# Designing a small binder for the acidic tail and helical face of ClpS

How can a small protein grip a stretch of chain that is both greasy and strongly charged? The N-terminal tail of ClpS, the Clp protease adapter protein from Campylobacterota, alternates hydrophobic side chains with acidic ones. A binder has to cover the first kind and accommodate the second, while also meeting a helix on the folded domain.

Target sequence: MSNEIEIELNEDLEVEEPKKYNVFLLNDDYSTMDFVIDVLVKVFRKTNSEAETIMLNIHNNGKGLCGVYSFEIASTKVAQVKTMSREKGFPLKAVMEEE

Starting binder, 87 residues: NNAYSSSYNGYLEFTLPLYEEKEGGKPTKPIATIIFRAPLRSYSKKEVEEAIKEIERMLKEKGVDLEKYKDDLDDFFDMIKFNLLNQ

This is the structural model for those sequences.
Amino acid sequence: MSNEIEIELNEDLEVEEPKKYNVFLLNDDYSTMDFVIDVLVKVFRKTNSEAETIMLNIHNNGKGLCGVYSFEIASTKVAQVKTMSREKGFPLKAVMEEE
Amino acid sequence: NNAYSSSYNGYLEFTLPLYEEKEGGKPTKPIATIIFRAPLRSYSKKEVEEAIKEIERMLKEKGVDLEKYKDDLDDFFDMIKFNLLNQ
Repeated sequence: MSNEIEIELNEDLEVEEPKKYNVFLLNDDYSTMDFVIDVLVKVFRKTNSEAETIMLNIHNNGKGLCGVYSFEIASTKVAQVKTMSREKGFPLKAVMEEE
Repeated sequence: NNAYSSSYNGYLEFTLPLYEEKEGGKPTKPIATIIFRAPLRSYSKKEVEEAIKEIERMLKEKGVDLEKYKDDLDDFFDMIKFNLLNQ
């Protein structure tokens, strides 16, 4: 482990429960089904069956709920989708909304 | 509030509180809070993996059931990996 990385485990710290955010994938006309499933499995840890269900929601409703997370986790997942989409050449987008 | 509110003075800081299952509807005190701080620089995959293993060792030493918190820990570790390896 790097000497510069600091890890603390605090058993006495009381923190307020963080606000939660919904993360959605948005429908588009260009992203392939295989790519959308790959994102749902790798970023959102869905099984293939769960990913297929969410993909149907995206198609039918214009967006599909992928999960509910704290701000920092939701922000990271949105950024991961953006990175994967750019790397593969697809316009797939994720958005986050306060729950 | 700033995304990744842990970015100041050249450091990234990530925090994950771990809660017991709720009593009476909501968690009010975590059983442990993980605080991760790393300077802003390039990290190797090995450096990041070793840091994640150290978090796991510290949690196990304190008696935390990693399987119980697997989803939260995996998301937290993915956030660490993404942010440190994409610098």

In the starting model, the binder's second strand pairs with the tail, its first helix covers the tail's hydrophobic residues, and its second helix lies against the folded domain. All structures and outcomes here are computed, and none comes from an assay.

Each design is made from, and compared with, the best sequence so far, called the parent sequence. Target residues are always marked as belonging to ClpS or the target; all others are the binder's.

## The tail and its flanking contacts

Design 1 has phenylalanine in place of Ala3, serine in place of Asp75 and glutamine in place of Asn83. Is it a stronger binder than the parent sequence, or a weaker one?

Prediction: A much weaker one, with no reliable binding arrangement. In the parent, Asp75 forms salt bridges with ClpS Arg45 and Lys77, whereas Ala3 and Asn83 make little or no contact. Serine cannot supply that charge, making it the likeliest culprit, though it is not tested alone.

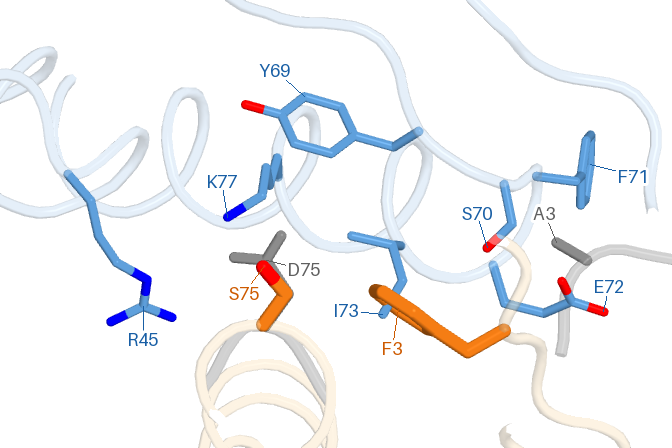
Serine in place of Asp75 and phenylalanine in place of Ala3, overlaid on the parent's pose near ClpS Arg45, Glu72 and Lys77, with old side chains gray, new ones orange and target residues blue. These views use one predicted model apiece and draw its polar contacts as dashes; only those that persist from model to model count as bonds in the text.

Design 2 has tyrosine in place of Ala38, glutamine in place of Lys62 and glutamate in place of Asp74. Is this likely to hurt the interaction?

Prediction: Yes, it likely does. Tyr38 gains packing against ClpS Met1 and Ile5, and Glu74 stays against ClpS Arg45. Gln62, however, trades a salt bridge with ClpS Glu11 for contact with the target's Leu9, and hydrogen bonds from Tyr19 and Arg41 disappear. The added packing apparently cannot offset these losses.

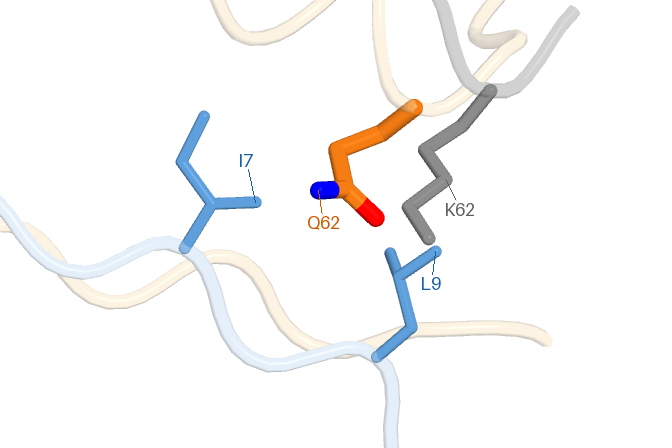
Glutamine in place of Lys62, with ClpS Ile7 and Leu9.

Design 3 has asparagine in place of Phe36 and tyrosine in place of Asp78. Does that compromise binding?

Prediction: Yes, binding is compromised. Phe36 covers ClpS Ile5 and Ile7, while asparagine instead hydrogen-bonds to the backbone of ClpS Glu6. Tyr78 gives up a salt bridge with ClpS Arg45 to rest on the target's Thr76 and Gln80. Either exchange could be costly.

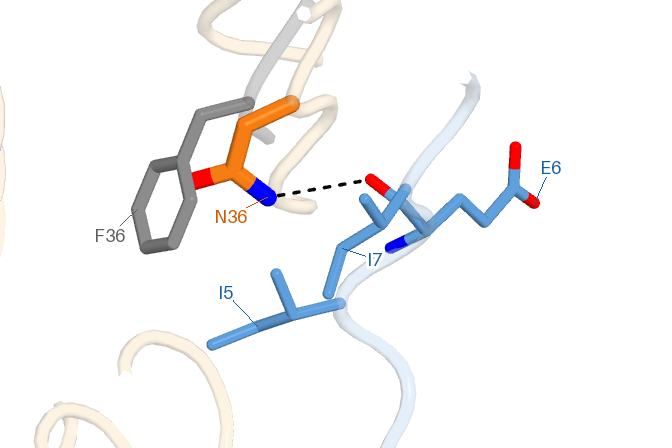
Asparagine in place of Phe36, with ClpS Ile5, Glu6 and Ile7.

Design 4 has phenylalanine in place of Arg37, aspartate in place of Glu54 and leucine in place of Lys62. Which describes it better, stronger or weaker?

Prediction: Weaker. Phe37 preserves the backbone pairing with ClpS Glu6, but the salt bridges from positions 37 and 62 to ClpS Glu8 and Glu11 are gone. The shorter Asp54 also stops touching ClpS Ile7. Removing two positive charges beside an acidic tail is a plausible cause.

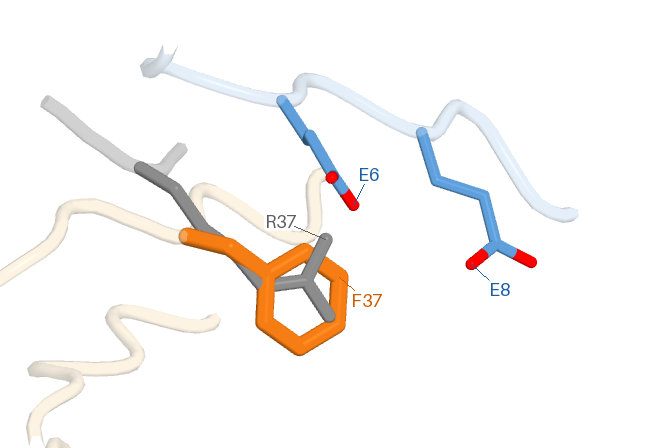
Phenylalanine in place of Arg37, with ClpS Glu6 and Glu8.

## The helical face and the paired strand

Design 5 has arginine in place of Asn2 and leucine in place of Asp74. Should we expect the interaction to suffer?

Prediction: No, it should improve. Asn2 has no stable contact, whereas Arg2 hydrogen-bonds through its backbone to ClpS Glu72. Leu74 packs against ClpS Arg45, as the aspartate does. Meanwhile Asp71 gains a salt bridge and a backbone hydrogen bond with that arginine, and Asn83 bonds to ClpS Thr76. Leucine may thin out a crowd of acids and let Asp71 engage, but the substitutions cannot be credited separately. Both are carried forward in the new parent sequence.

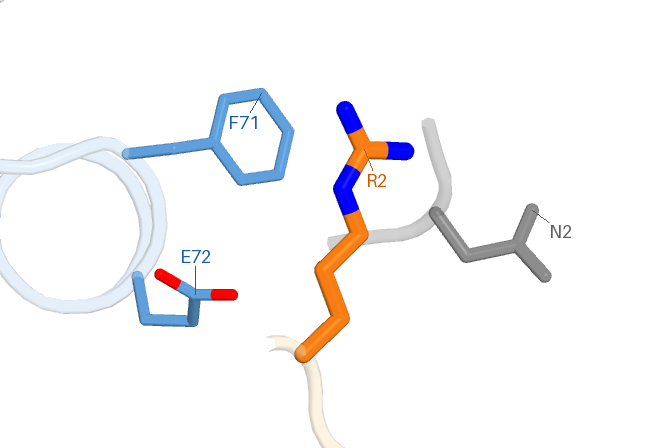
Arginine in place of Asn2, with ClpS Phe71 and Glu72.

Design 6 has valine in place of Tyr19, isoleucine in place of Arg37 and asparagine in place of Tyr43. Is binding compromised?

Prediction: Yes, severely. Position 19 loses its light contact with the target, and position 43 no longer covers ClpS Ile5. The strand pairing slips by two residues, so Ile37 pairs with ClpS Glu4 instead of Glu6, and the salt bridge to ClpS Glu8 is lost. Because the tail's pattern repeats, these side chains may help select one alignment.

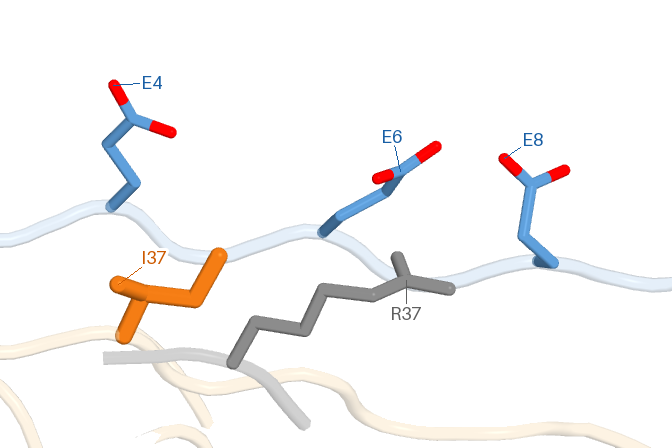
Isoleucine in place of Arg37, with ClpS Glu4, Glu6 and Glu8.

Design 7 has valine in place of Ile34 and glutamate in place of Asp75. Does it bind more strongly than the parent sequence, or more weakly?

Prediction: Far more weakly. Val34 only grazes ClpS Leu9, which isoleucine packs against, and Met58 loses that contact too. Glu75 keeps both salt bridges but leaves ClpS Tyr69. Each substitution changes just one carbon, suggesting that exact reach matters at one or both positions.

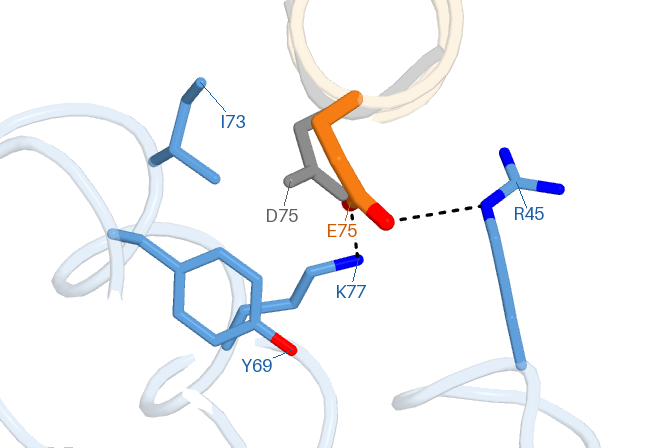
Glutamate in place of Asp75, with ClpS Arg45, Tyr69, Ile73 and Lys77.

Design 8 has leucine in place of Phe36 and glutamate in place of Phe82. Is the interaction likely to be hurt?

Prediction: Yes, badly. Leu36 still touches ClpS Ile5 and Ile7. Glu82 keeps contact with ClpS Thr76 and Ala79 but loses the target's Gln80, and the bonds made by Asp71 and Asn83 disappear. A charge probably suits this uncharged patch poorly, although the smaller side chain at position 36 may contribute.

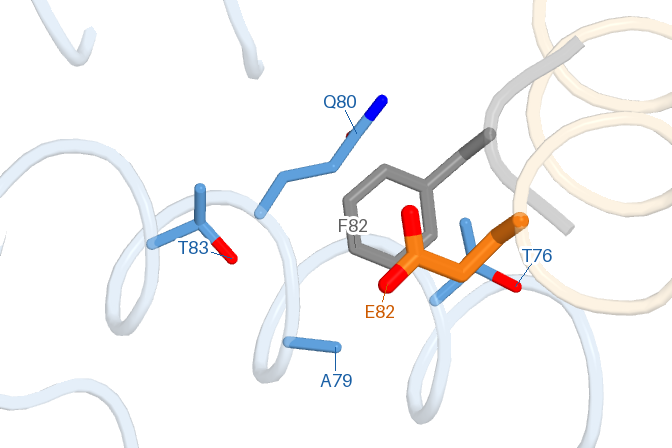
Glutamate in place of Phe82, with ClpS Thr76, Ala79, Gln80 and Thr83.

## Hydrophobic contacts along the helices and strand

Design 9 has leucine in place of both Ala51 and Met58. Does this compromise binding?

Prediction: Yes, greatly. Leu51 touches the same residues as alanine, ClpS Met1 and Ile5, but Tyr43 and Glu54 lose packing nearby. Methionine at position 58 spans ClpS Ile7 and Leu9, while leucine reaches only the first. Crowding at one position and shorter reach at the other could both disturb the fit.

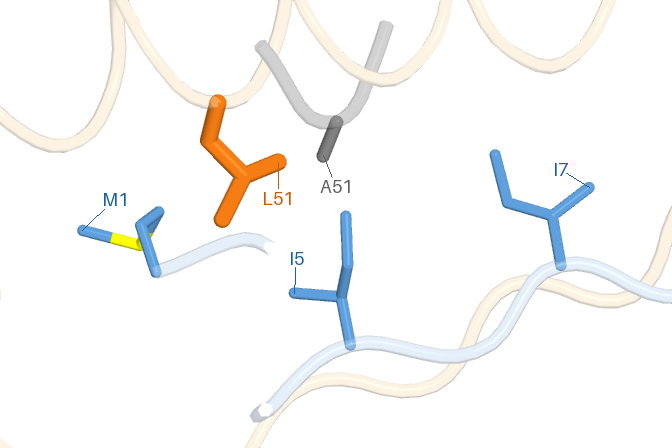
Leucine in place of Ala51, with ClpS Met1, Ile5 and Ile7.

Design 10 has methionine in place of Glu54 and lysine in place of Met79. Is it the stronger binder or the weaker?

Prediction: The weaker by far, and the model settles on no dependable complex. In the parent, Glu54 lies against ClpS Met1 and Ile7, and Met79 against ClpS Glu72, Ile73 and Thr76. Lysine would bring a charge into that packed helical contact, a plausible but unisolated cause.

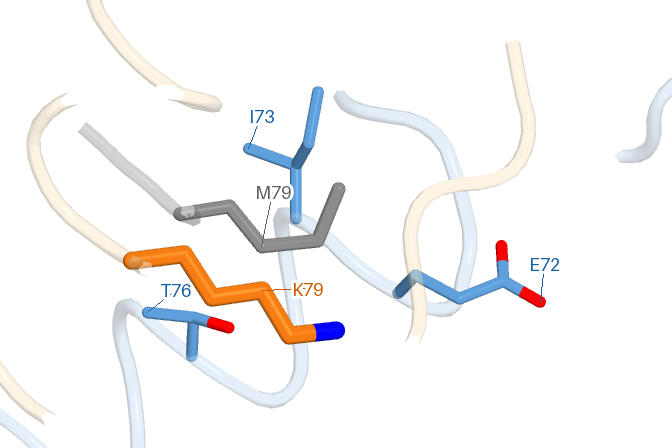
Lysine in place of Met79, with ClpS Glu72, Ile73 and Thr76.

Design 11 has alanine in place of Arg37, lysine in place of Ala38 and proline in place of Met58. Will that likely harm the interaction?

Prediction: Yes, greatly; no trustworthy pose emerges. Alanine cannot replace Arg37's salt bridge to ClpS Glu8, and lysine puts a bulky charge near ClpS Ile5. Proline removes the methionine covering ClpS Ile7 and Leu9 and may also break the first helix.

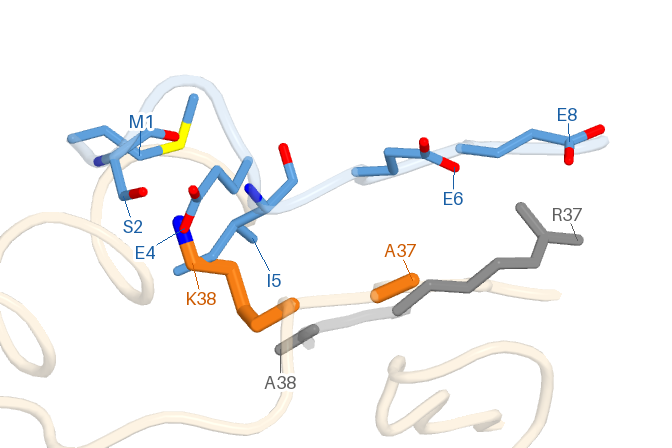
Alanine in place of Arg37 and lysine in place of Ala38, overlaid on the parent's pose near ClpS Ile5, Glu6 and Glu8.

Design 12 has asparagine in place of Arg2, serine in place of Ala3 and histidine in place of Phe36. Is binding compromised here?

Prediction: Yes, heavily. Asn2 loses the bond to ClpS Glu72, which Ser3, like alanine, only brushes. The tail slips by two residues, and His36 meets ClpS Asn3 and Ile5 instead of Ile5 and Ile7. The polar ring may favor this shift because it can hydrogen-bond to the target's asparagine.

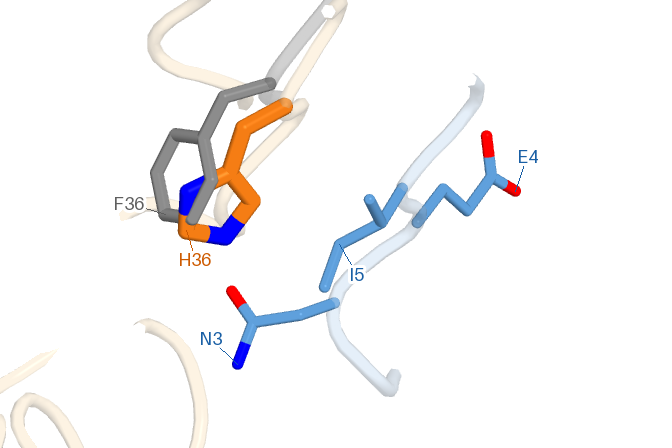
Histidine in place of Phe36, with ClpS Asn3, Glu4 and Ile5.

## The edges of the interface

Design 13 has glutamate in place of Asp78 and tyrosine in place of Phe82. Is it stronger than the parent sequence, or weaker?

Prediction: Neither; it binds about equally, and the parent is retained. Glu78 preserves the salt bridge with ClpS Arg45. Tyr82 keeps the ring's packing and adds hydrogen bonds to ClpS Thr83 and the backbone of ClpS Ala79, while Arg2 and Pro17 lose their contacts. The new bonds may merely replace bonds to water.

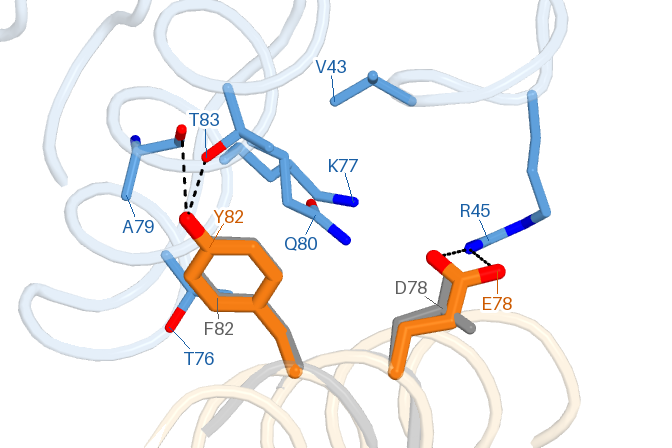
Tyrosine in place of Phe82 and glutamate in place of Asp78, with ClpS Arg45, Thr76, Ala79, Gln80 and Thr83.

Design 14 has alanine in place of Ile35, methionine in place of Leu59 and isoleucine in place of Phe82. Is this likely to hurt?

Prediction: Yes, a great deal. Ala35 keeps its backbone pairing with ClpS Glu8 but loses the side-chain packing. Met59 scarcely reaches ClpS Leu9, which Met58 also leaves, and Ile82 misses ClpS Ala79. Thinner coverage in all three places probably adds up.

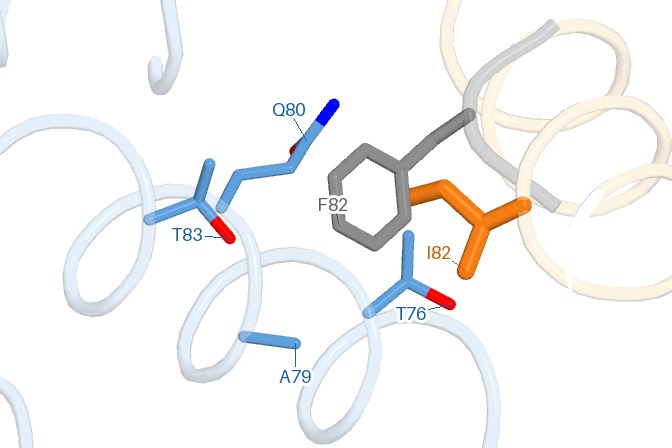
Isoleucine in place of Phe82, with ClpS Thr76, Ala79, Gln80 and Thr83.

Design 15 has alanine in place of Arg41 and leucine in place of Tyr43. Does binding suffer?

Prediction: Yes, it weakens. Leu43 still packs against ClpS Ile5, but Ala41 loses both a hydrogen bond to ClpS Ser2 and a salt bridge with ClpS Glu4. The missing arginine is the likelier cause, as it tethers the tail's tip.

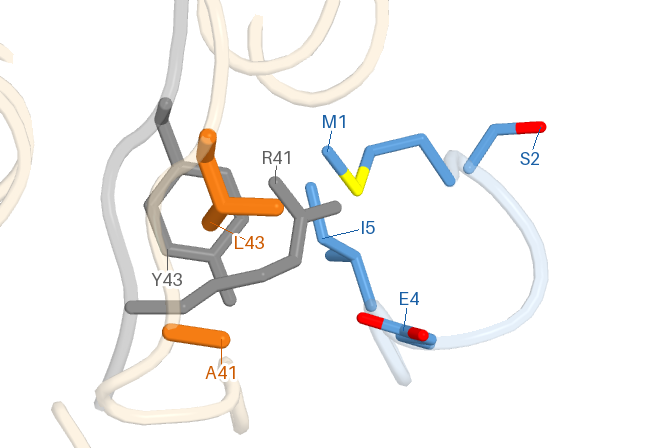
Leucine in place of Tyr43 and alanine in place of Arg41, with ClpS Ser2, Glu4 and Ile5.

Design 16 has asparagine in place of Arg2 and histidine in place of Phe36. Which fits it better, stronger or weaker?

Prediction: Much weaker. Asn2 moves to ClpS Pro18 and Lys20, His36 again bonds to ClpS Asn3, and the strand slips as in design 12, so Ser3 is not needed for that shift. Since the starting binder holds the original alignment with Asn2, histidine is the main suspect.

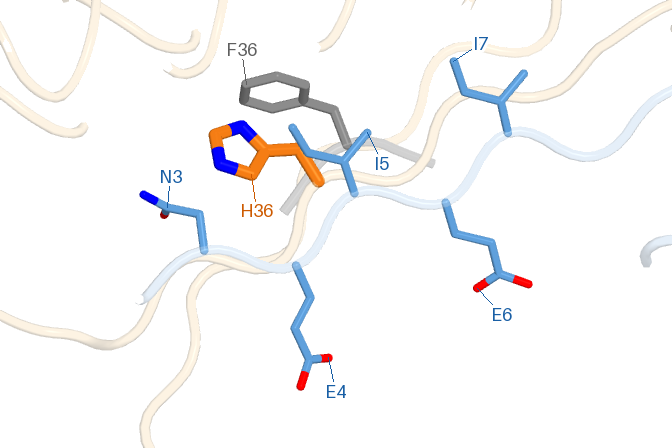
Histidine in place of Phe36, with ClpS Asn3, Ile5 and Ile7.

Design 17 has glutamate in place of Ala3, lysine in place of Tyr4 and valine in place of Ala32. Is the interaction likely to be harmed?

Prediction: No, it should be strengthened, and all three substitutions are kept. Ala32 only skims ClpS Asn10 and Glu11, whereas Val32 packs against ClpS Leu9. Glu3 and Lys4 hold no lasting target contact. Arg2 loses its bond to ClpS Glu72, and Arg37 switches its salt bridge from ClpS Glu8 to Glu6. Fuller burial of the target's leucine is an attractive explanation, but valine is not tested alone.

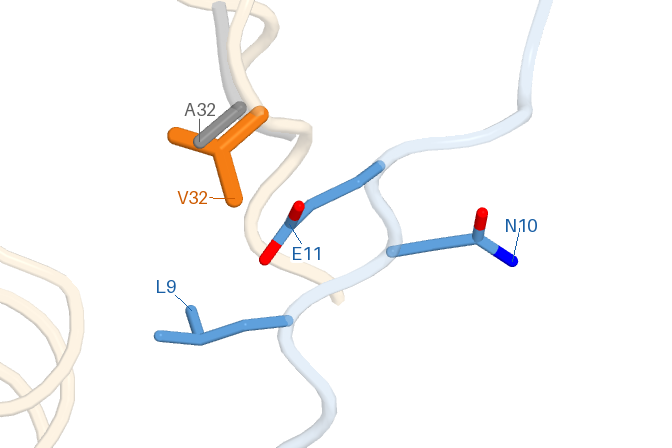
Valine in place of Ala32, with ClpS Leu9, Asn10 and Glu11.

## What ClpS asks of a binder

Design 17 is the best overall, with a confidently modelled interface and far better predicted binding than the start. It carries Arg2, Glu3, Lys4, Val32 and Leu74.

Final binder: NREKSSSYNGYLEFTLPLYEEKEGGKPTKPIVTIIFRAPLRSYSKKEVEEAIKEIERMLKEKGVDLEKYKDDLLDFFDMIKFNLLNQ

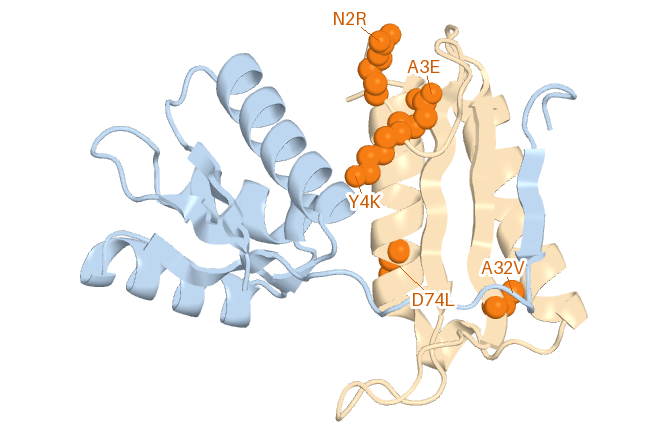
The final complex, with ClpS pale blue, the binder pale orange and side chains that differ from the start as orange spheres.

The predictions favor a strand that pairs Thr33, Ile35 and Arg37 with ClpS Asn10, Glu8 and Glu6. The target's Ile5, Ile7 and Leu9 want closely fitted hydrophobic cover, supplied by Phe36, Val32, Ile34, Ile55, Met58 and Leu59, with a small alanine at position 51. Positive side chains at 37, 41 and 62 suit the tail's glutamates.

On the folded domain, the models favor Asp71, Asp75 and an acid at 78 around ClpS Arg45, with Asp75 also reaching ClpS Lys77 and leucine accepted at 74. Methionine at 79 and an aromatic ring at 82 suit the target's helix.

Most of these preferences are inferred from combined substitutions. Together they advise against polar residues at 36, charges at 79 or 82, proline in the first helix, removal of the charges facing the tail, and even small changes in shape that uncover ClpS Leu9.